Side-chain substitutions in a minibinder against DinB

The target is the damage-inducible protein DinB from Acidobacteriota.

Target sequence: MIPLTTFKQLFDYNYWTRDRQLEACAPLAPELFTRAVGGSFPSLRDTLAHLMLVEWIWHERWCGRSPRTFPAYAEFPSPEALGRRWSEIERDVRGFVAGLADDALARPVTYSNLKGETWTYPLWRLLYHLLNHQSYHRGQVTSQLRQLGATPAPVDFLLYLDARK

Starting binder sequence: MTERKKEILKLIEEFIEEYGKKYKDDEEPPEFKKIFVEFFKERGLTEEEISDYKETFFGMRKMP

Backbone model:
Amino acid sequence: MIPLTTFKQLFDYNYWTRDRQLEACAPLAPELFTRAVGGSFPSLRDTLAHLMLVEWIWHERWCGRSPRTFPAYAEFPSPEALGRRWSEIERDVRGFVAGLADDALARPVTYSNLKGETWTYPLWRLLYHLLNHQSYHRGQVTSQLRQLGATPAPVDFLLYLDARK
Amino acid sequence: MTERKKEILKLIEEFIEEYGKKYKDDEEPPEFKKIFVEFFKERGLTEEEISDYKETFFGMRKMP
């Protein structure tokens, strides 16, 4: 089982990466941020909004809630709008993880997904699932940035470790 | 949250209640996306509002 100190580091890395990718969006003309370019989601904005809202919904689920609705991606038309909302979500996620005792990682968490199916997993698997999900889409954000003519920042974990020295 | 957003979210809950159980597959059939558009058009959403919520709705449902 992954120790809590490792989860804290992986969430810090997640937000370090988010910051670097949002910074890479800032020079883009606003219409490029929402332009359809392909991937799991049509636009760079859609992919980033998805990443943000997935953090929000998992935090809700860890806290025993199962929301069935969510904001539209269109509510976040710019990297600035995403950054403002994502900072609030980050505070909630970091606060949740910081408040965990080591024995909480094995605690079963039950949630209902958006299809109405009910699942139960130990908390540490859901924390890992979120972090893995974010890493999967991180590559897609990099690809979309390159397609739009941006210069994506490198986001390798070892670079994060060097930056934290 | 605005009163308009509250109205739209309530309609999304109604849509889920009526159609969500029927269309649980991981890959949404094109018919389900068409039903989404028709449901909200009949209930007074603009094409822009429907487009905004459609991408989010189907994107978020892909998750377990």

All structures and binding outcomes described here are computed predictions, not measurements.

The first step grafts L9H onto the starting design and improves its predicted grip on the target. In binder helix 1, the leucine only grazes target loop residues T69 and F70. Histidine rests against T69 and hydrogen bonds both to it and to the backbone of F70. These polar contacts, which a leucine side chain cannot make, probably outweigh the loss of a backbone hydrogen bond between binder K24 and target K115. The variant becomes the template, the best design so far and the basis for the next substitution.

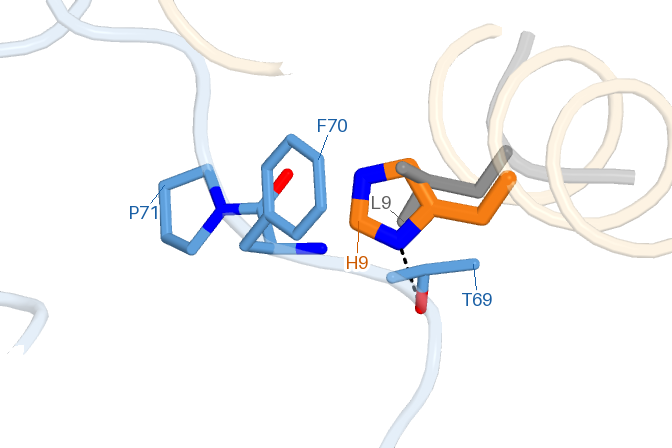
L9H beside target T69, F70 and P71, with the old side chain in gray, the new one in orange and target residues in blue. These views use one predicted model apiece and draw its polar contacts as dashes; the text counts only contacts that most of the models share.

If M63I is made, the binder is expected to bind better. In the binder's C-terminal loop, methionine contacts only target V54, whereas isoleucine fits against H50, V54 and W58 along a target helix. A compact, branched hydrophobic group appears to suit this surface. Nearby, binder P64 gains a backbone hydrogen bond to target Y111, and binder M60 releases V54. M63I joins the template.

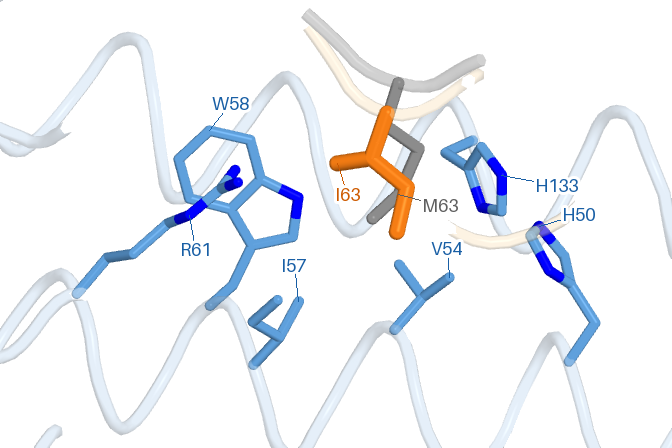
M63I with the surrounding target residues, including H50, V54 and W58.

For E28M, the model indicates essentially unaltered binding. Neither glutamate nor methionine at this binder loop position keeps a lasting contact with the target. A salt bridge appears between binder D26 and target K115 without evident benefit, and the template keeps E28.

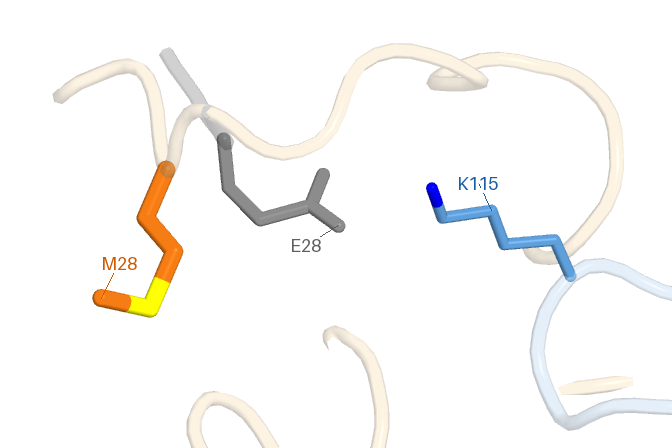
E28M shown with target K115.

In the modelled complex, F57G is a strongly affinity-reducing change. The phenylalanine, in binder helix 3, lies against target F70, and the glycine variant cannot be placed reliably on the target. Glycine removes the aromatic ring and tends to destabilize helices, so either effect could be responsible. F57 stays.

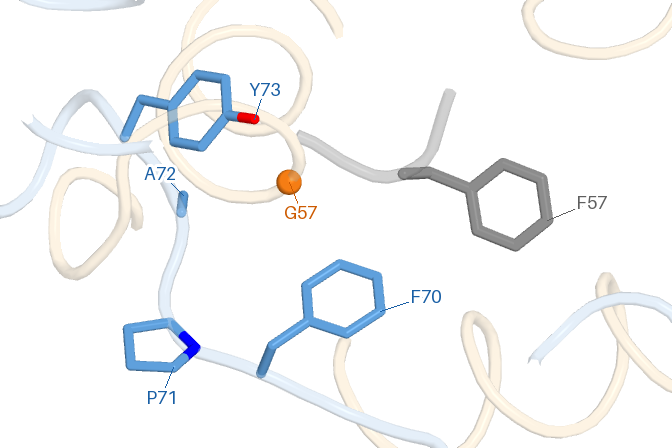
F57G laid onto the template's pose, near target F70, P71, A72 and Y73.

K5H seems to diminish predicted affinity. The lysine in binder helix 1 forms a salt bridge with target E75. Histidine still touches E75 but, being shorter and mostly uncharged, does not form the ion pair. A new hydrogen bond from binder Y53 to E75 apparently fails to compensate, and the template retains K5.

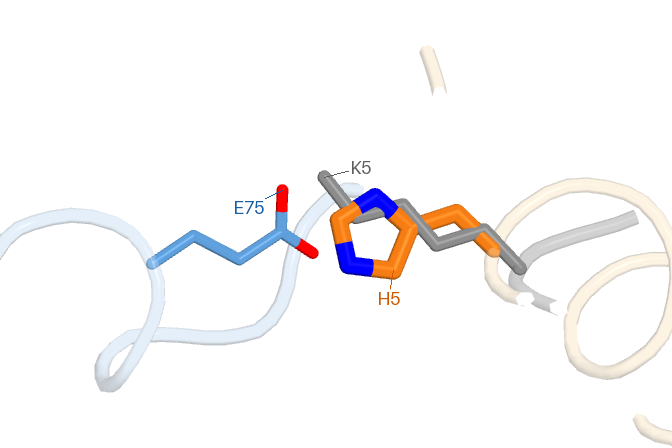
K5H next to target E75.

The I63W variant is predicted to bind the target far worse. Isoleucine sits against target H50, V54 and W58, but with tryptophan no dependable arrangement of the complex emerges. The large indole may be too bulky for this patch, although there are no new contacts from which to judge. The substitution is dropped.

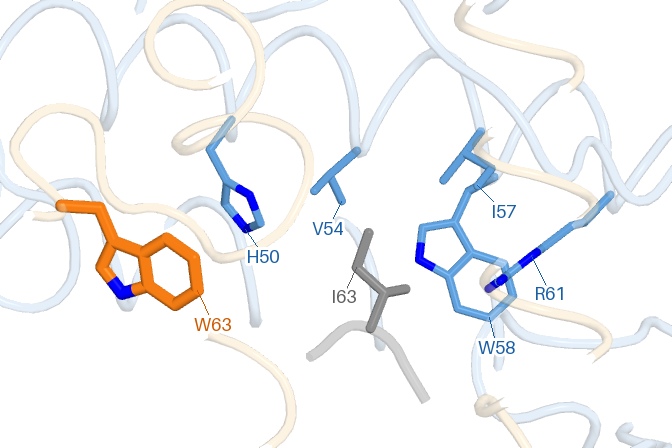
I63W laid onto the template's pose, with target residues including H50, V54 and W58.

Grafting T56F onto the template loosens its modelled grip. The threonine, in binder helix 3, nestles against target F70, A72 and Y73 and hydrogen bonds to the Y73 backbone. Phenylalanine gives up that bond and the A72 contact while reaching target L53, V54 and I57. Binder M60 in turn loses L53 and I57, so the ring seems largely to take over a neighbor's place. Even with a new backbone hydrogen bond between binder D52 and target Y73, the exchange is unfavorable, and T56 is kept.

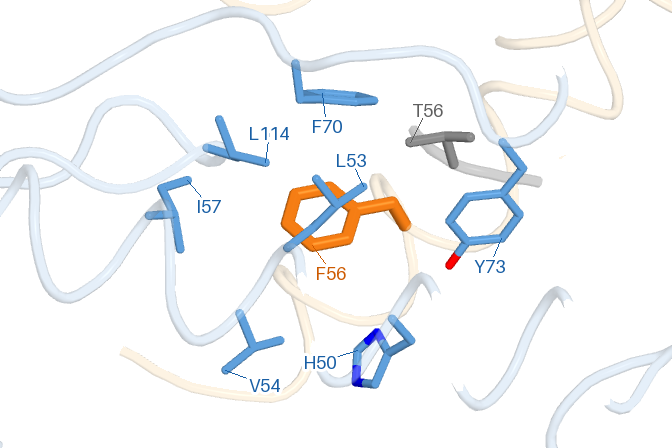
T56F among target residues including L53, V54, I57, F70 and Y73.

If E17D is made, the binder is predicted to bind better. Both glutamate and aspartate at this helix 1 position form a salt bridge with target R68, so the contacts alone do not explain the gain. Perhaps the shorter side chain gives up less freedom on pairing. E17D is carried forward with L9H and M63I.

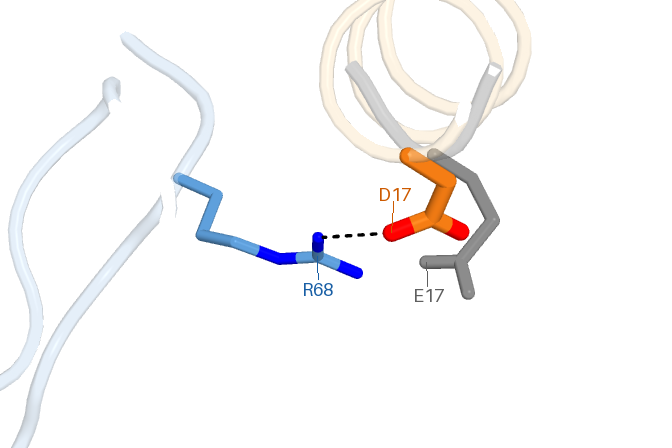
E17D beside target R68.

For T56W, the model indicates severely impaired binding, and no trustworthy bound structure results. Like phenylalanine, tryptophan lacks the hydroxyl that threonine offers to the backbone of target Y73, and it is larger still. The two results together suggest that binder position 56 needs a small hydrogen-bonding residue. The template is unchanged.

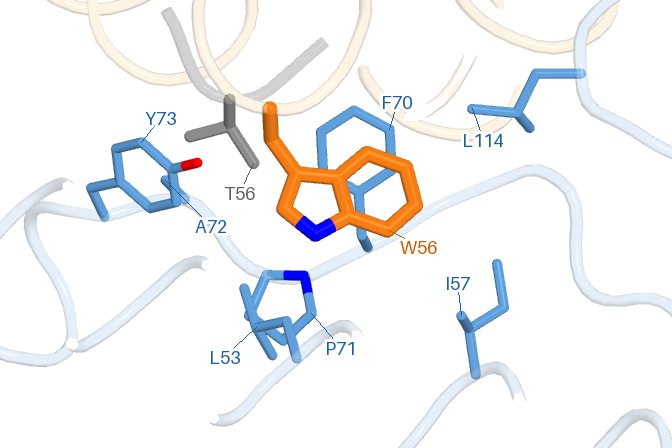
T56W with target residues including I57, F70, A72 and Y73.

In the modelled complex, E48K is a roughly affinity-neutral change. This position in binder helix 3 has no persistent target partner with either residue, which probably explains why even a charge reversal matters so little. E48 remains.

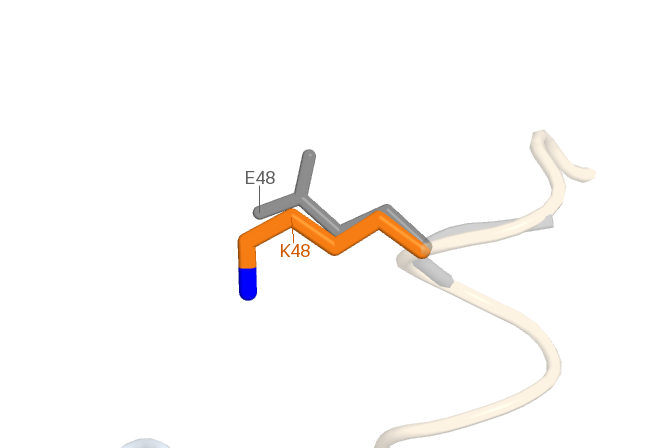
E48K, with no target residue close enough to be drawn.

K24Q seems to leave predicted affinity intact. The binder loop lysine touches target K115 and E117 and makes a backbone hydrogen bond to K115. Glutamine keeps that bond and the E117 contact, replacing the packing against K115 with a hydrogen bond to its backbone. Binder D26 also pairs with K115, and binder R61 meets target L114. Added contacts thus need not improve a design, and K24 stays.

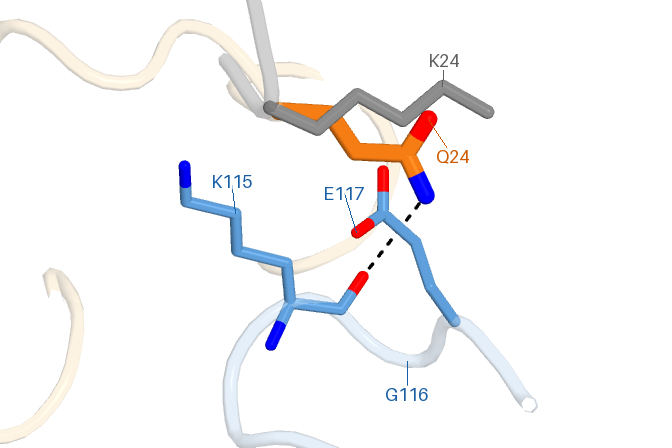
K24Q alongside target K115, G116 and E117.

The E18K+F32L variant is expected to bind the target better. Neither binder position, in helices 1 and 2 respectively, engages the target steadily before or after. The differences lie elsewhere: binder K5 and H9 settle against target E75 and F70 respectively, binder F57 moves from F70 to target L114, and binder R61 loses its hydrogen bond to the L114 backbone. An indirect adjustment of the binder's helices is plausible, but neither substitution can be credited alone. Both enter the template.

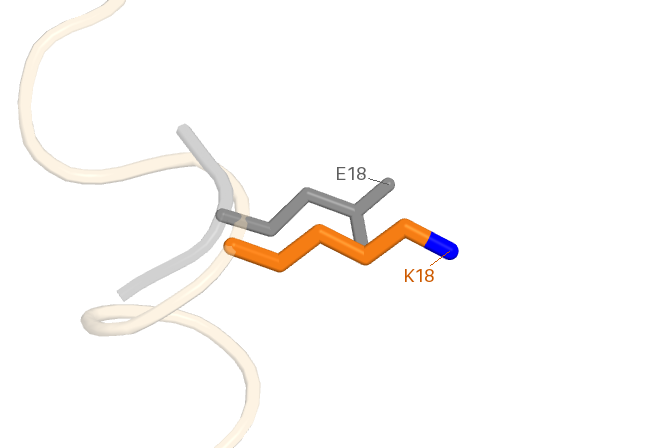
E18K from the E18K+F32L pair, with no target residue near enough to be drawn.

Grafting E55A onto the template leaves its predicted grip about the same. The glutamate in binder helix 3 leans on target P42 but lies near the negative charge of target D46. Alanine has neither interaction and only brushes target Y73. Relief of repulsion may offset the lost packing, and the template keeps E55.

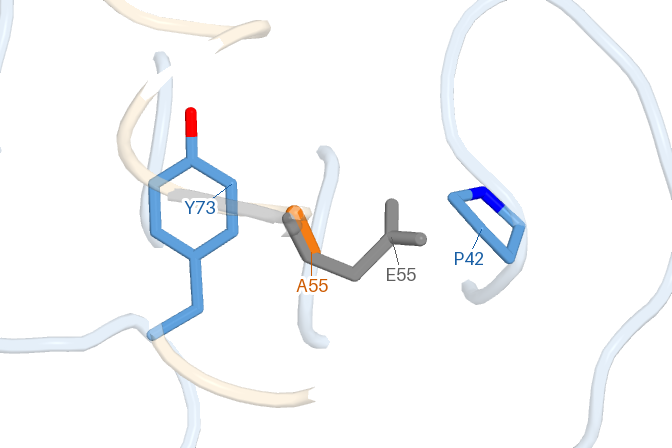
E55A with target P42 and Y73.

If K21S is made, the binder is expected to bind about equally well. The lysine in helix 1 only skims target K115 and G116, and serine has a similarly faint contact with K115. There appears to be little to gain or lose, and the substitution is not adopted.

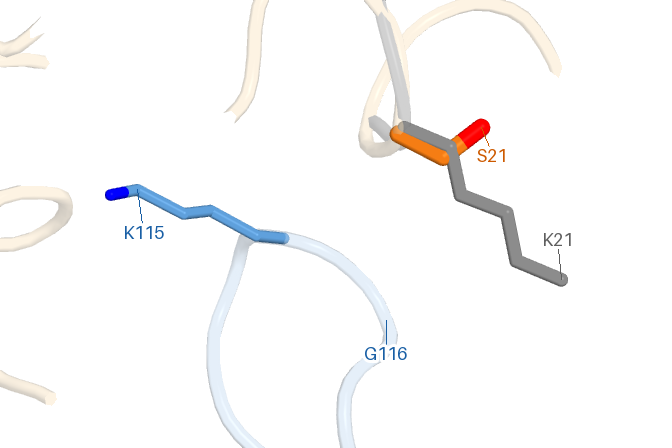
K21S near target K115 and G116.

For M60L, the model indicates little change in binding. Leucine in binder helix 3 covers the same hydrophobic target residues as methionine: L53, I57 and F70. Surrounding contacts reshuffle, with binder I12 and F57 meeting F70 as binder H9 stops packing against it. Either nonpolar side chain seems adequate, and M60 is retained.

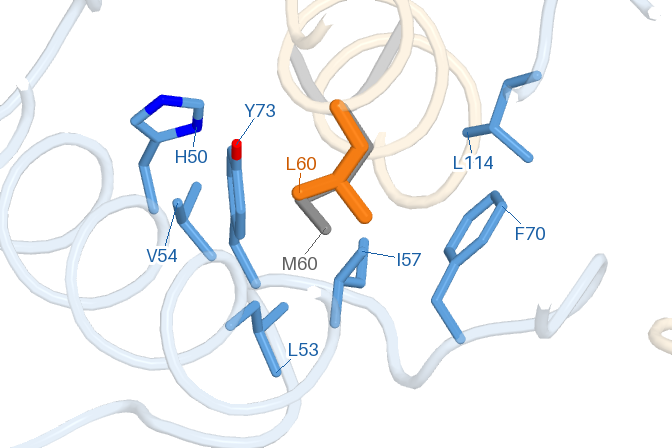
M60L among target residues including L53, I57 and F70.

In the modelled complex, I16E+D52V is a strongly affinity-reducing change. In binder helix 1, I16 lies against target R68, whereas the glutamate touches target L114 and forms no salt bridge with the arginine. In helix 3, position 52 contacts target A74 as either aspartate or valine. Binder K5, H9 and F57 lose their packing against target E75, F70 and L114 respectively, although F57 regains F70 and binder M60 reaches target Y73. Placing a charge against a leucine may be costly, but the two substitutions cannot be separated here. Neither is kept.

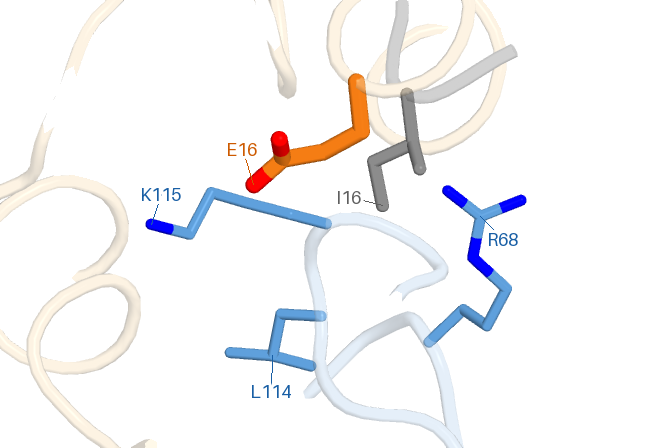
I16E from the I16E+D52V pair, with target R68, L114 and K115.

I63F seems to lower computed affinity. Phenylalanine keeps contact with target H50 and reaches H133, but leaves the hydrophobic V54 and W58 that isoleucine covers. Binder H9 also loses its hydrogen bond to target T69. Taken with methionine and tryptophan, this suggests that a compact shape matters more at position 63 than added nonpolar bulk. I63 stays.

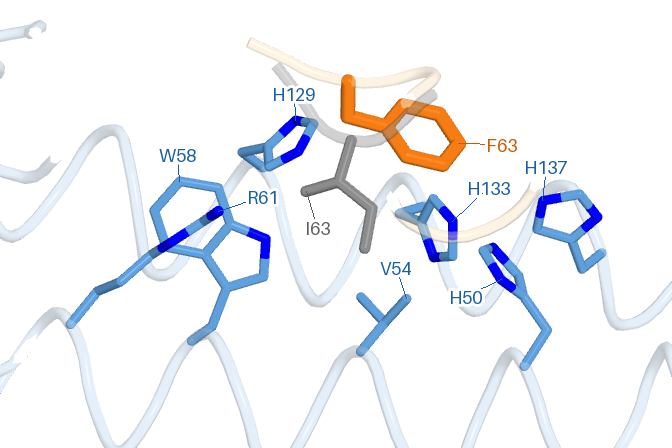
I63F with target residues including H50, V54, W58 and H133.

The H9M variant is predicted to bind the target worse. Methionine still lies against target T69 and F70, but the histidine's hydrogen bonds to them are gone. Since leucine also falls short of histidine, these bonds are the likely advantage at this position. The template retains H9.

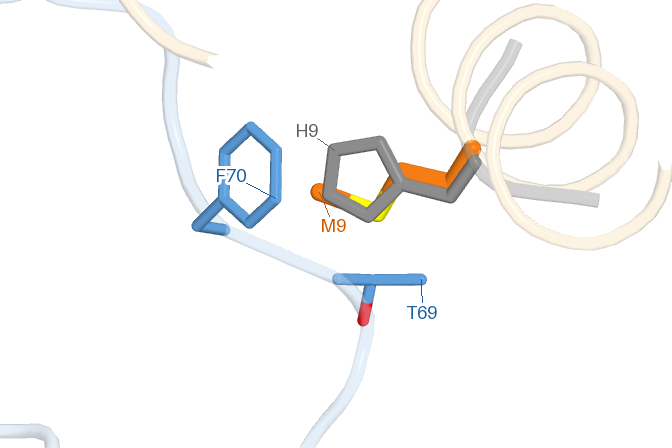
H9M beside target T69 and F70.

Grafting F57Y onto the template leaves its modelled grip essentially unchanged. Tyrosine rests on target L114 just as phenylalanine does, and binder K21 gains a contact with target G116. In light of the glycine result, the ring appears useful and the added hydroxyl merely tolerated. F57 is kept.

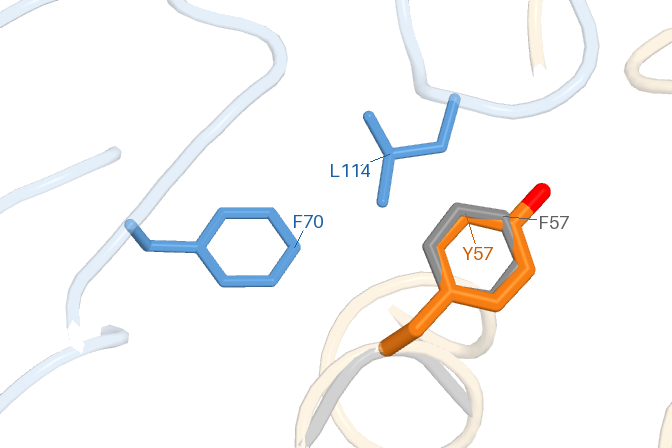
F57Y with target F70 and L114.

The best design of the series carries L9H+E17D+E18K+F32L+M63I. It is predicted to bind far better than the starting design, and its interface is modelled with confidence.

Final binder sequence: MTERKKEIHKLIEEFIDKYGKKYKDDEEPPELKKIFVEFFKERGLTEEEISDYKETFFGMRKIP

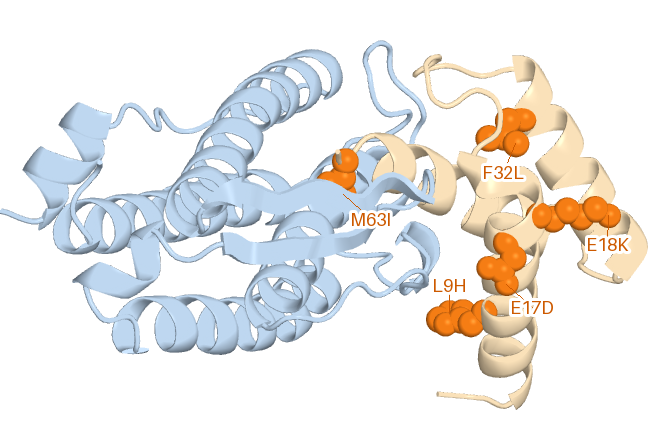
The whole final complex, with the target in pale blue, the binder in pale orange and the side chains that differ from the start as orange spheres.

The predictions favor a binder that meets the target stretch from R68 to E75 with well-matched polar groups. On binder helix 1, this means lysine at position 5 for target E75, histidine at 9 for target T69 and the F70 backbone, and aspartate in preference to glutamate at 17 for target R68. On helix 3, it means a small hydrogen-bonding threonine at 56 for the backbone of target Y73.

The favored nonpolar contacts come from phenylalanine or tyrosine at binder position 57 against target L114, methionine or leucine at 60 against target L53, I57 and F70, and isoleucine at 63 against target H50, V54 and W58. Away from the interface, binder K18 and L32 are favored as a pair, while the substitutions tried at 21, 24, 28, 48 and 55 make little difference.

The predictions argue against aromatic bulk at binder positions 56 and 63, glycine at 57, histidine at 5, leucine or methionine at 9, and the combination I16E+D52V. Overall, they favor side chains that preserve the hydrogen bonds and salt bridges along the target's R68 to E75 stretch and fit the adjoining hydrophobic surface without crowding it.